# Binding a basic patch on a ferritin-like protein

How can a small protein grip a surface where arginines and lysines mingle with tyrosine rings, a proline and exposed loop backbone? Charged and polar groups buried there need partners to replace the water they lose, while nonpolar surfaces need a close fit.

The target is a ferritin-like domain-containing protein from Alphaproteobacteria: MATNQKTLQDAFYETLKDIYYAEKQSVRALKKAAKSAQHKELKQAFEIHAEESGNQIERLQQVFEIIGKPARAKTCEAMQGLTSEMEEDLEDFGGGPAADAVLAGCAQAVEHYEIARYGTLKTWASQLGYKDAAKLLDETLQEEKKTDELLTQIAERINVEGMEGAEDDVGEEDEDDNDKVQTKGKGRRKSA

The starting binder, a 64-residue minibinder, is the first lead: QNNGRPVTLEDIARQARLFERLEALVDVEHAKDGKGAEYKRVQELSIAAQDRLWDLIDEYKEQQ

The two are predicted to dock like this:
């Protein structure tokens, strides 16, 4: 005989455990992503955000303390899926001209998941009367939004370079002999 | 660390059992004094045990 007595307070704690797991998994994924990233600004962005995520994990520990509950990581299937897709894409595109573009997109999907969850947690913390927890959660929310904006700016540059690599690889089937080219040469067609 | 030898499913299972025991101890100590030094110490041990469990799982996957 089960009676559902779960309240918003229970949902808050369950979701905190979920995002605590997600943050720890995100840090692990960001460290791997930084090693794989080819562009310096993307690598640096991942390294900085991995460090920020360490601070965000400590902030979550404070939130658990405020509500008087143990800090526990509960498996977050959404984050598992997001990081699994990132790993698959690194395998598929790794070392290629589009690798960093794909990686940046995967990282943004992670950021948007976190933005949604922290937005919800901040609102629930306020409505449950945990004003200090709401402030801590909002600090993290704003950091995730800034990271998302930065990744968009970086991706816009990286995506263009991915196109150039693909264009170069297609080659110049009818222009392979444009050595000095009569007036203007096309750029390098294919390189080894 | 696994001392250079490959990580096995038994290594993972053993670490998982350690983590489960530490989680149970966290509950015991939290009930005694949810702000006490012993609760905080055990919680730190439980957190570290889970992080190590994830390290072992990652290492096992990389061997595949």
């Amino acid at each position: 005989m089960a009676t559902n007595q779960k309240t918003l307070q229970d949902a808050f704690y369950e979701t905190l455990k979920d995002i605590y797991y997600a943050e720890k998994q995100s840090v692990r994924a960001l460290k791997k992503a930084a090693k794989s990233a080819q562009h310096k600004e993307l690598k640096q962005a991942f390294e900085i955000h991995a460090e920020e995520s360490g601070n965000q994990i400590e902030r979550l520990q404070q939130v658990f303390e405020i509500i008087g509950k143990p800090a526990r990581a509960k498996t977050c299937e959404a984050m598992q899926g997001l990081t699994s897709e990132m790993e698959e894409d690194l395998e598929d595109f790794g070392g290629g001209p589009a690798a960093d573009a794909v990686l940046a997109g995967c990282a943004q999907a992670v950021e948007h998941y976190e933005i949604a969850r922290y937005g919800t947690l901040k609102t629930w913390a306020s409505q449950l009367g945990y004003k200090d927890a709401a402030k801590l959660l909002d600090e993290t929310l704003q950091e995730e939004k800034k990271t998302d904006e930065l990744l968009t700016q970086i991706a816009e540059r990286i995506n263009v370079e991915g196109m150039e690599g693909a264009e170069d690889d297609v080659g110049e089937e009818d222009e392979d002999d444009n050595d000095k080219v009569q007036t203007k040469g096309k750029g390098r067609r294919k390189s080894a | 660390q696994n001392n250079g030898r490959p990580v096995t499913l038994e290594d993972i299972a053993r670490q998982a059992r350690l983590f489960e025991r530490l989680e149970a101890l966290v509950d015991v100590e939290h009930a005694k004094d949810g702000k006490g030094a012993e609760y905080k110490r055990v919680q730190e041990l439980s957190i570290a045990a889970q992080d190590r469990l994830w390290d072992l799982i990652d290492e096992y996957k990389e061997q595949q």

Every structure and every effect on binding described here is computed rather than measured. Each design is made from the current lead and compared with it.

## The binder's second helix

Binder Gln50 only grazes target Ala73. Does Gln50Asp send predicted binding up, down, or leave it flat?

Down, sharply. No reliable binding arrangement emerges. So light a contact does not explain the loss, though a short, charged side chain may be costly to shield from water here.

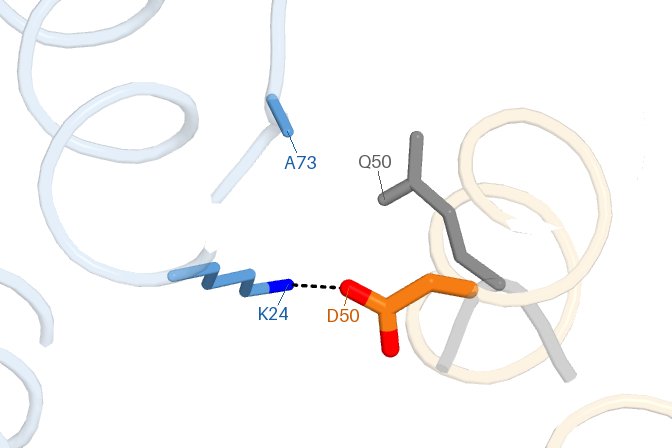
Gln50Asp near target Lys24 and Ala73, with the old side chain gray, the new one orange and target residues blue. In every panel, a dashed line is a polar contact in that particular model; the text goes by what most predictions agree on, which may be fewer bonds.

Binder Asp58 forms a salt bridge with target Arg28. Is Asp58Trp worth pursuing for binding?

No, it is predicted to bind far worse, and its placement becomes uncertain. A neutral ring cannot form that bridge, so the missing charge probably matters.

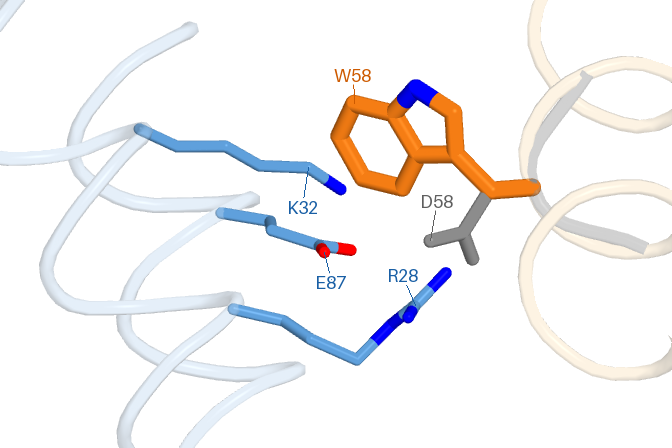
Asp58Trp overlaid on the lead's pose, near target Arg28 and Lys32.

## The first helix and the target loop

Binder Glu23 lies against target Arg72, forming a salt bridge through its side chain and a hydrogen bond through its backbone. Is Glu23Phe expected to enhance or reduce affinity?

It is expected to reduce it greatly, with no convincing complex. Aromatic rings can stack on arginine, but that apparently does not replace the charge pair here.

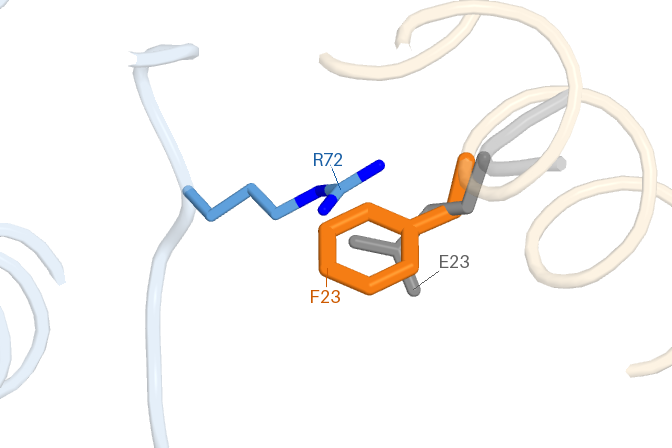
Glu23Phe overlaid on the lead's pose, beside target Arg72.

Is Glu23Gly, which removes that same side chain from beside Arg72, likely to make the binder stickier?

No, it is predicted to be much less sticky. The backbone hydrogen bond survives, but this position's packing and salt bridge vanish. A few contacts form elsewhere, while binder Asp51 loses its bridge to target Lys24. The backbone bond alone seems insufficient, and glycine may also loosen the helix.

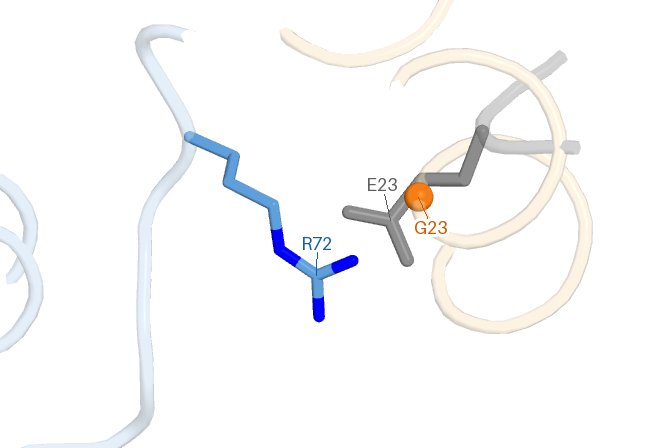
Glu23Gly beside target Arg72.

Binder Val26 rests on target Pro70. With Val26Ala, is predicted binding up, down, or flat?

Down. Alanine makes no lasting target contact, and binder Glu23 loses its backbone bond to Arg72. A lone methyl group is probably too short to reach the proline ring.

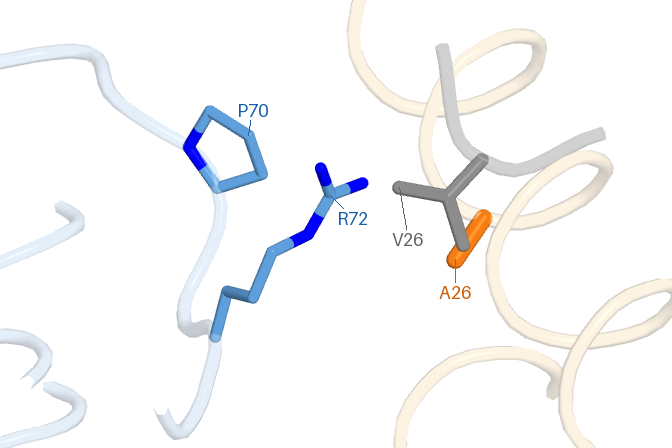
Val26Ala near target Pro70 and Arg72.

Is Glu23Ile, a branched hydrocarbon in place of the acid paired with target Arg72, worth pursuing?

No, it is predicted to bind worse, though by less than the phenylalanine and glycine versions. The binder shifts: Ile23 meets target Pro70, and binder Phe19 and Glu20 engage Arg72, while binder Asp27 and Asp55 lose their salt bridges. This rearrangement may partly compensate for the missing glutamate.

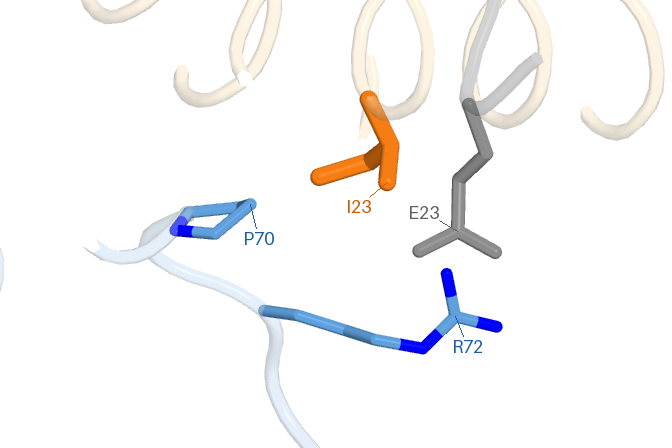
Glu23Ile near target Pro70 and Arg72.

Binder His30 hydrogen-bonds to the backbone of target Gly68 and leans on Pro70. Should His30Gln enhance or reduce predicted affinity?

It is expected to reduce it severely, leaving no dependable pose. Glutamine can hydrogen-bond too, but perhaps it takes a flat ring to do so while covering the proline.

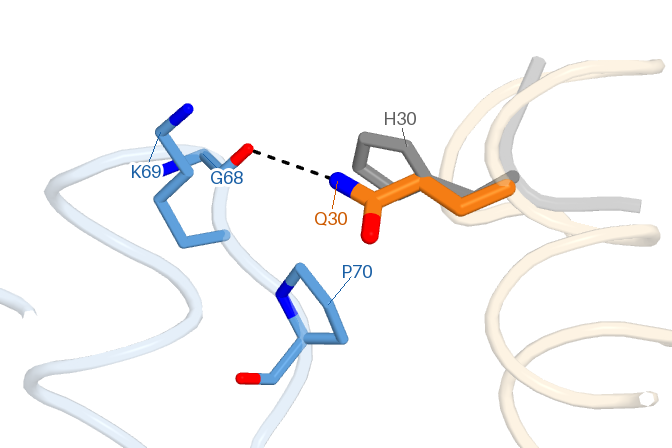
His30Gln beside target Gly68, Lys69 and Pro70.

## Around target Arg28

Binder Trp54 packs against target Tyr21, Lys24 and Arg28, and its backbone hydrogen-bonds to Arg28. Is Trp54Gln likely to make the binder stickier?

No, the prediction is less sticky. Glutamine hydrogen-bonds to Tyr21 and still touches Arg28, but the Lys24 packing and the backbone bond are gone. A polar amide probably suits this patch of ring and side-chain hydrocarbon less well.

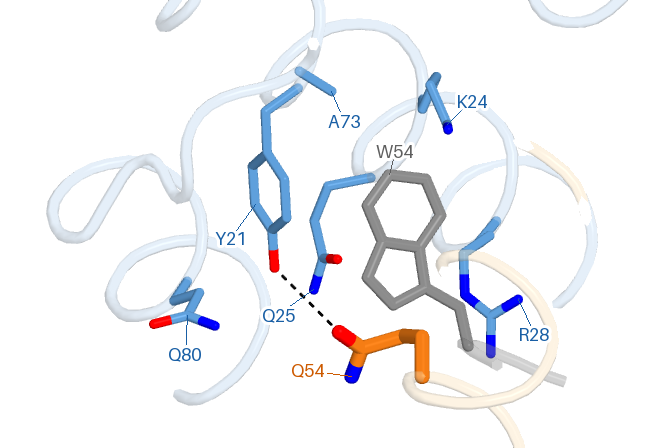
Trp54Gln among target Tyr21, Lys24, Gln25 and Arg28.

Asp58Lys reverses the charge of a binder residue bridged to target Arg28. Is predicted binding up, down, or flat?

Far down, with no credible docking. The lysine presumably faces repulsion from target Arg28 and nearby Lys32, besides forfeiting the bridge.

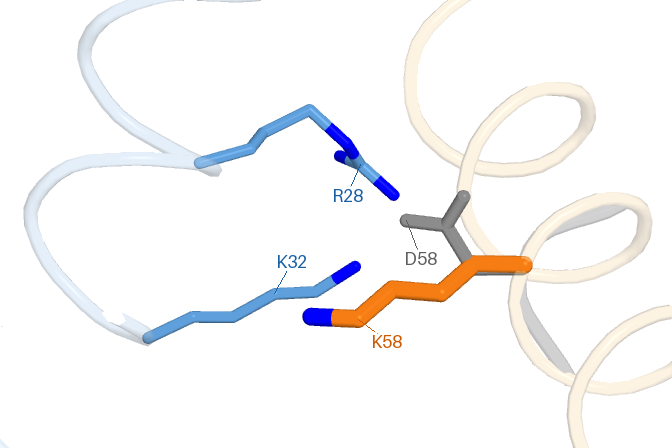
Asp58Lys overlaid on the lead's pose, near target Arg28 and Lys32.

Binder Asp55 also forms a salt bridge with target Arg28. Is Asp55His worth pursuing?

No, modelled binding is much worse and the pose is unresolved. Histidine is mostly uncharged at neutral pH, so it is likely a poor substitute for the carboxylate.

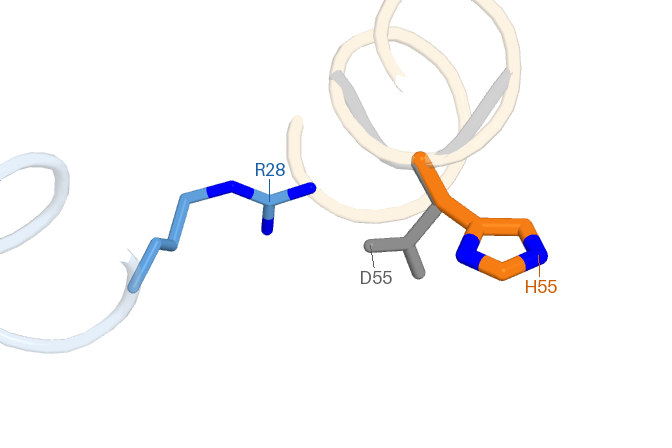
Asp55His overlaid on the lead's pose, beside target Arg28.

## Along the target loop

Binder Gln43 hydrogen-bonds to the backbone of target Ala71. Is Gln43Tyr expected to enhance or reduce affinity?

A large reduction is expected, and the binder finds no clear seat. A long, rigid ring may crowd the loop and misplace its hydrogen-bonding group.

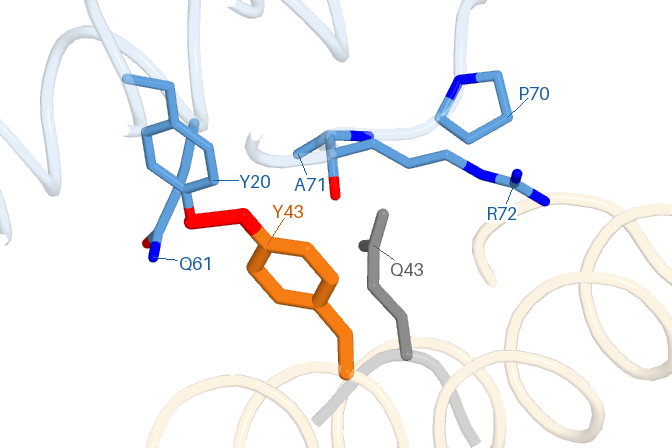
Gln43Tyr near target Tyr20, Gln61, Pro70, Ala71 and Arg72.

Binder Asp27 makes a salt bridge with target Arg72. Is Asp27Asn likely to be stickier?

No, it is predicted to be far less sticky, without a trustworthy pose. Asparagine has nearly the same shape, which points to charge as the important feature.

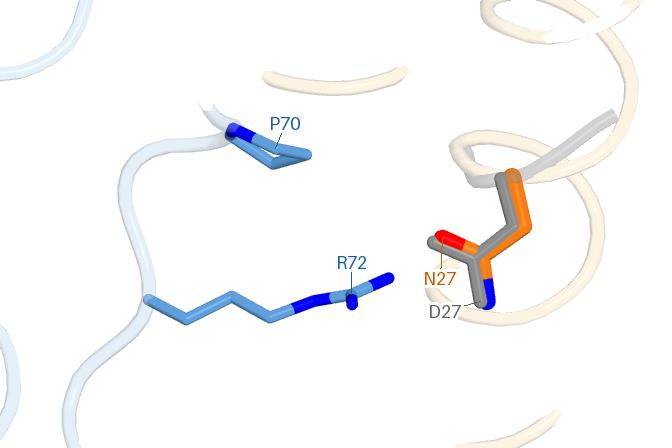
Asp27Asn overlaid on the lead's pose, near target Pro70 and Arg72.

Binder Tyr39 only brushes target Lys69, Pro70 and Ala71. Does Tyr39Phe move predicted binding up, down, or not at all?

Up, and this design becomes the current lead. Phe39 packs against Pro70. Without a hydroxyl needing water or a partner, the ring can probably settle more snugly on the proline.

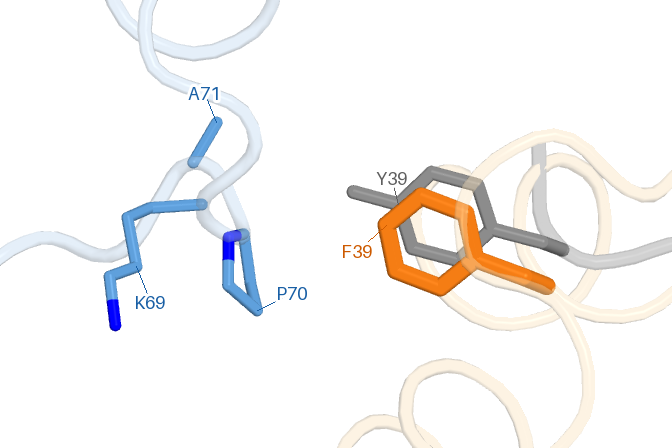
Tyr39Phe beside target Lys69, Pro70 and Ala71.

## The face of the target helix

In the current lead, binder Asp58 bridges to both target Arg28 and Lys32. Is Asp58Asn worth pursuing?

No, it is predicted to bind far worse. The pose shifts, Asn58 ends up just skimming target Pro70, and binder Trp54 loses its backbone bond to Arg28. Together with the tryptophan and lysine results, this suggests that the negative charge helps position the binder.

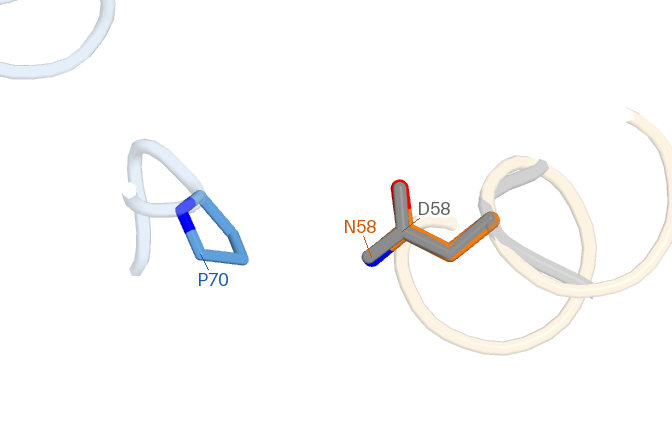
Asp58Asn near target Pro70, with the lead overlaid on the new pose.

Binder Trp54 now packs against target Tyr21, Lys24 and Ala73, keeping its backbone bond to Arg28. Is Trp54Met expected to enhance or reduce affinity?

It is expected to enhance it, and joins Phe39 in the current lead. Methionine packs against target Tyr21, Lys24, Gln25 and Arg28. Binder Gln50 gains a hydrogen bond to the backbone of target Ala73, and the backbone of binder Asp51 bonds to Arg28, although Asp58 loses its Arg28 bridge. Methionine is flexible and, unlike glutamine, nonpolar, so it may mold to this patch better than the rigid tryptophan.

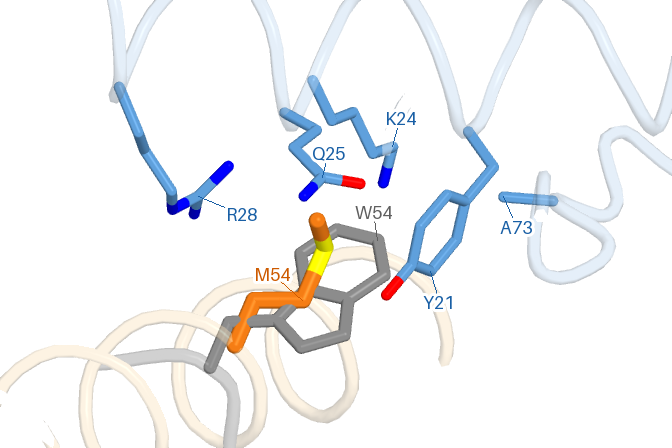
Trp54Met among target Tyr21, Lys24, Gln25, Arg28 and Ala73.

## In and around the interface

Binder Ala24, on the first helix, makes no stable target contact. Is Ala24Arg likely to make the binder stickier?

No, predicted binding is about unchanged, and the lead stays. Arginine makes no stable contact either, so its charge is probably too remote to matter.

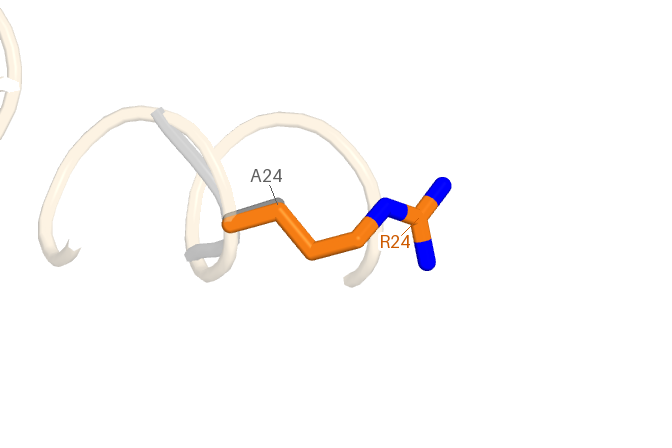
Ala24Arg, with no target residue close enough to draw.

Binder Gly34 sits in the loop between the helices, with no persistent target contact. With Gly34Pro, is predicted binding up, down, or flat?

Flat, so it is not kept. Proline also stays clear of the target, and the loop apparently tolerates the stiffer residue.

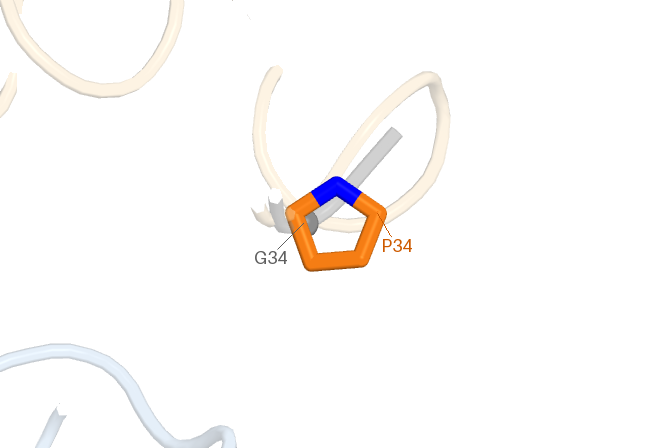
Gly34Pro, with no target residue near enough to show.

Binder Gln43 still hydrogen-bonds to the backbone of target Ala71. Is Gln43Glu worth pursuing?

Not for binding, which is predicted to be about the same, so the lead is retained. Glutamate keeps the hydrogen bond, and binder Lys40 picks up a salt bridge with target Glu65. Given the tyrosine result, size and hydrogen bonding seem to matter more than charge here.

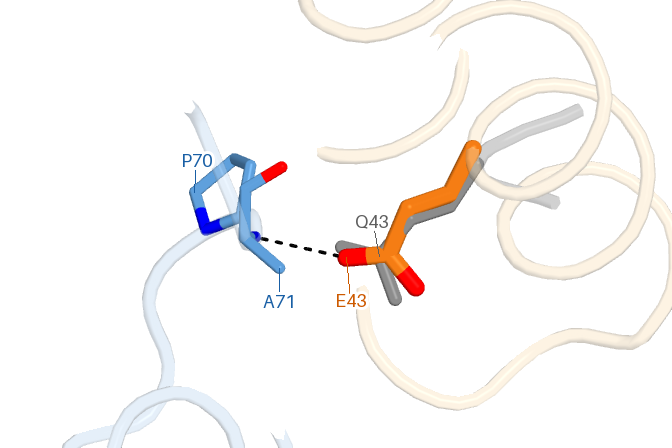
Gln43Glu near target Pro70 and Ala71.

## What this target wants

The best design is Tyr39Phe/Trp54Met, with a confidently modelled interface and far better predicted binding than the starting binder.

Its sequence is: QNNGRPVTLEDIARQARLFERLEALVDVEHAKDGKGAEFKRVQELSIAAQDRLMDLIDEYKEQQ

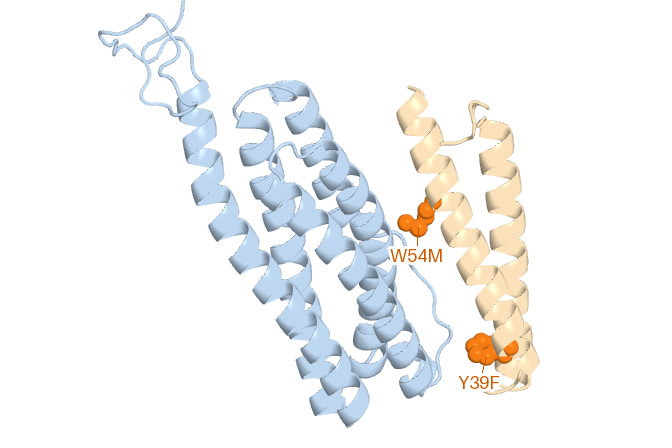
The final complex, with the target pale blue, the binder pale orange and the Phe39 and Met54 side chains as orange spheres.

The predictions favor acids facing the target's basic residues: binder Glu23 and Asp27 at Arg72, Asp55 at Arg28, and Asp58 at Lys32. Binder Asp51 and Glu62 also bridge to target Lys24 and Lys32, though neither was varied.

They favor covering target Pro70 with binder Val26, His30 and Phe39, and placing a flexible, nonpolar methionine at binder position 54 against target Tyr21 and its neighbors. The target loop's backbone takes hydrogen bonds from binder His30, from Gln50, and from glutamine or glutamate at position 43.

They disfavor neutralizing or reversing the tested acids, even with a similarly shaped amide, as well as shrinking Val26 to alanine, or placing glutamine at binder position 30 or 54, tyrosine at 43 or aspartate at 50. Binder positions 24 and 34 tolerate the mutations tried, with no predicted gain.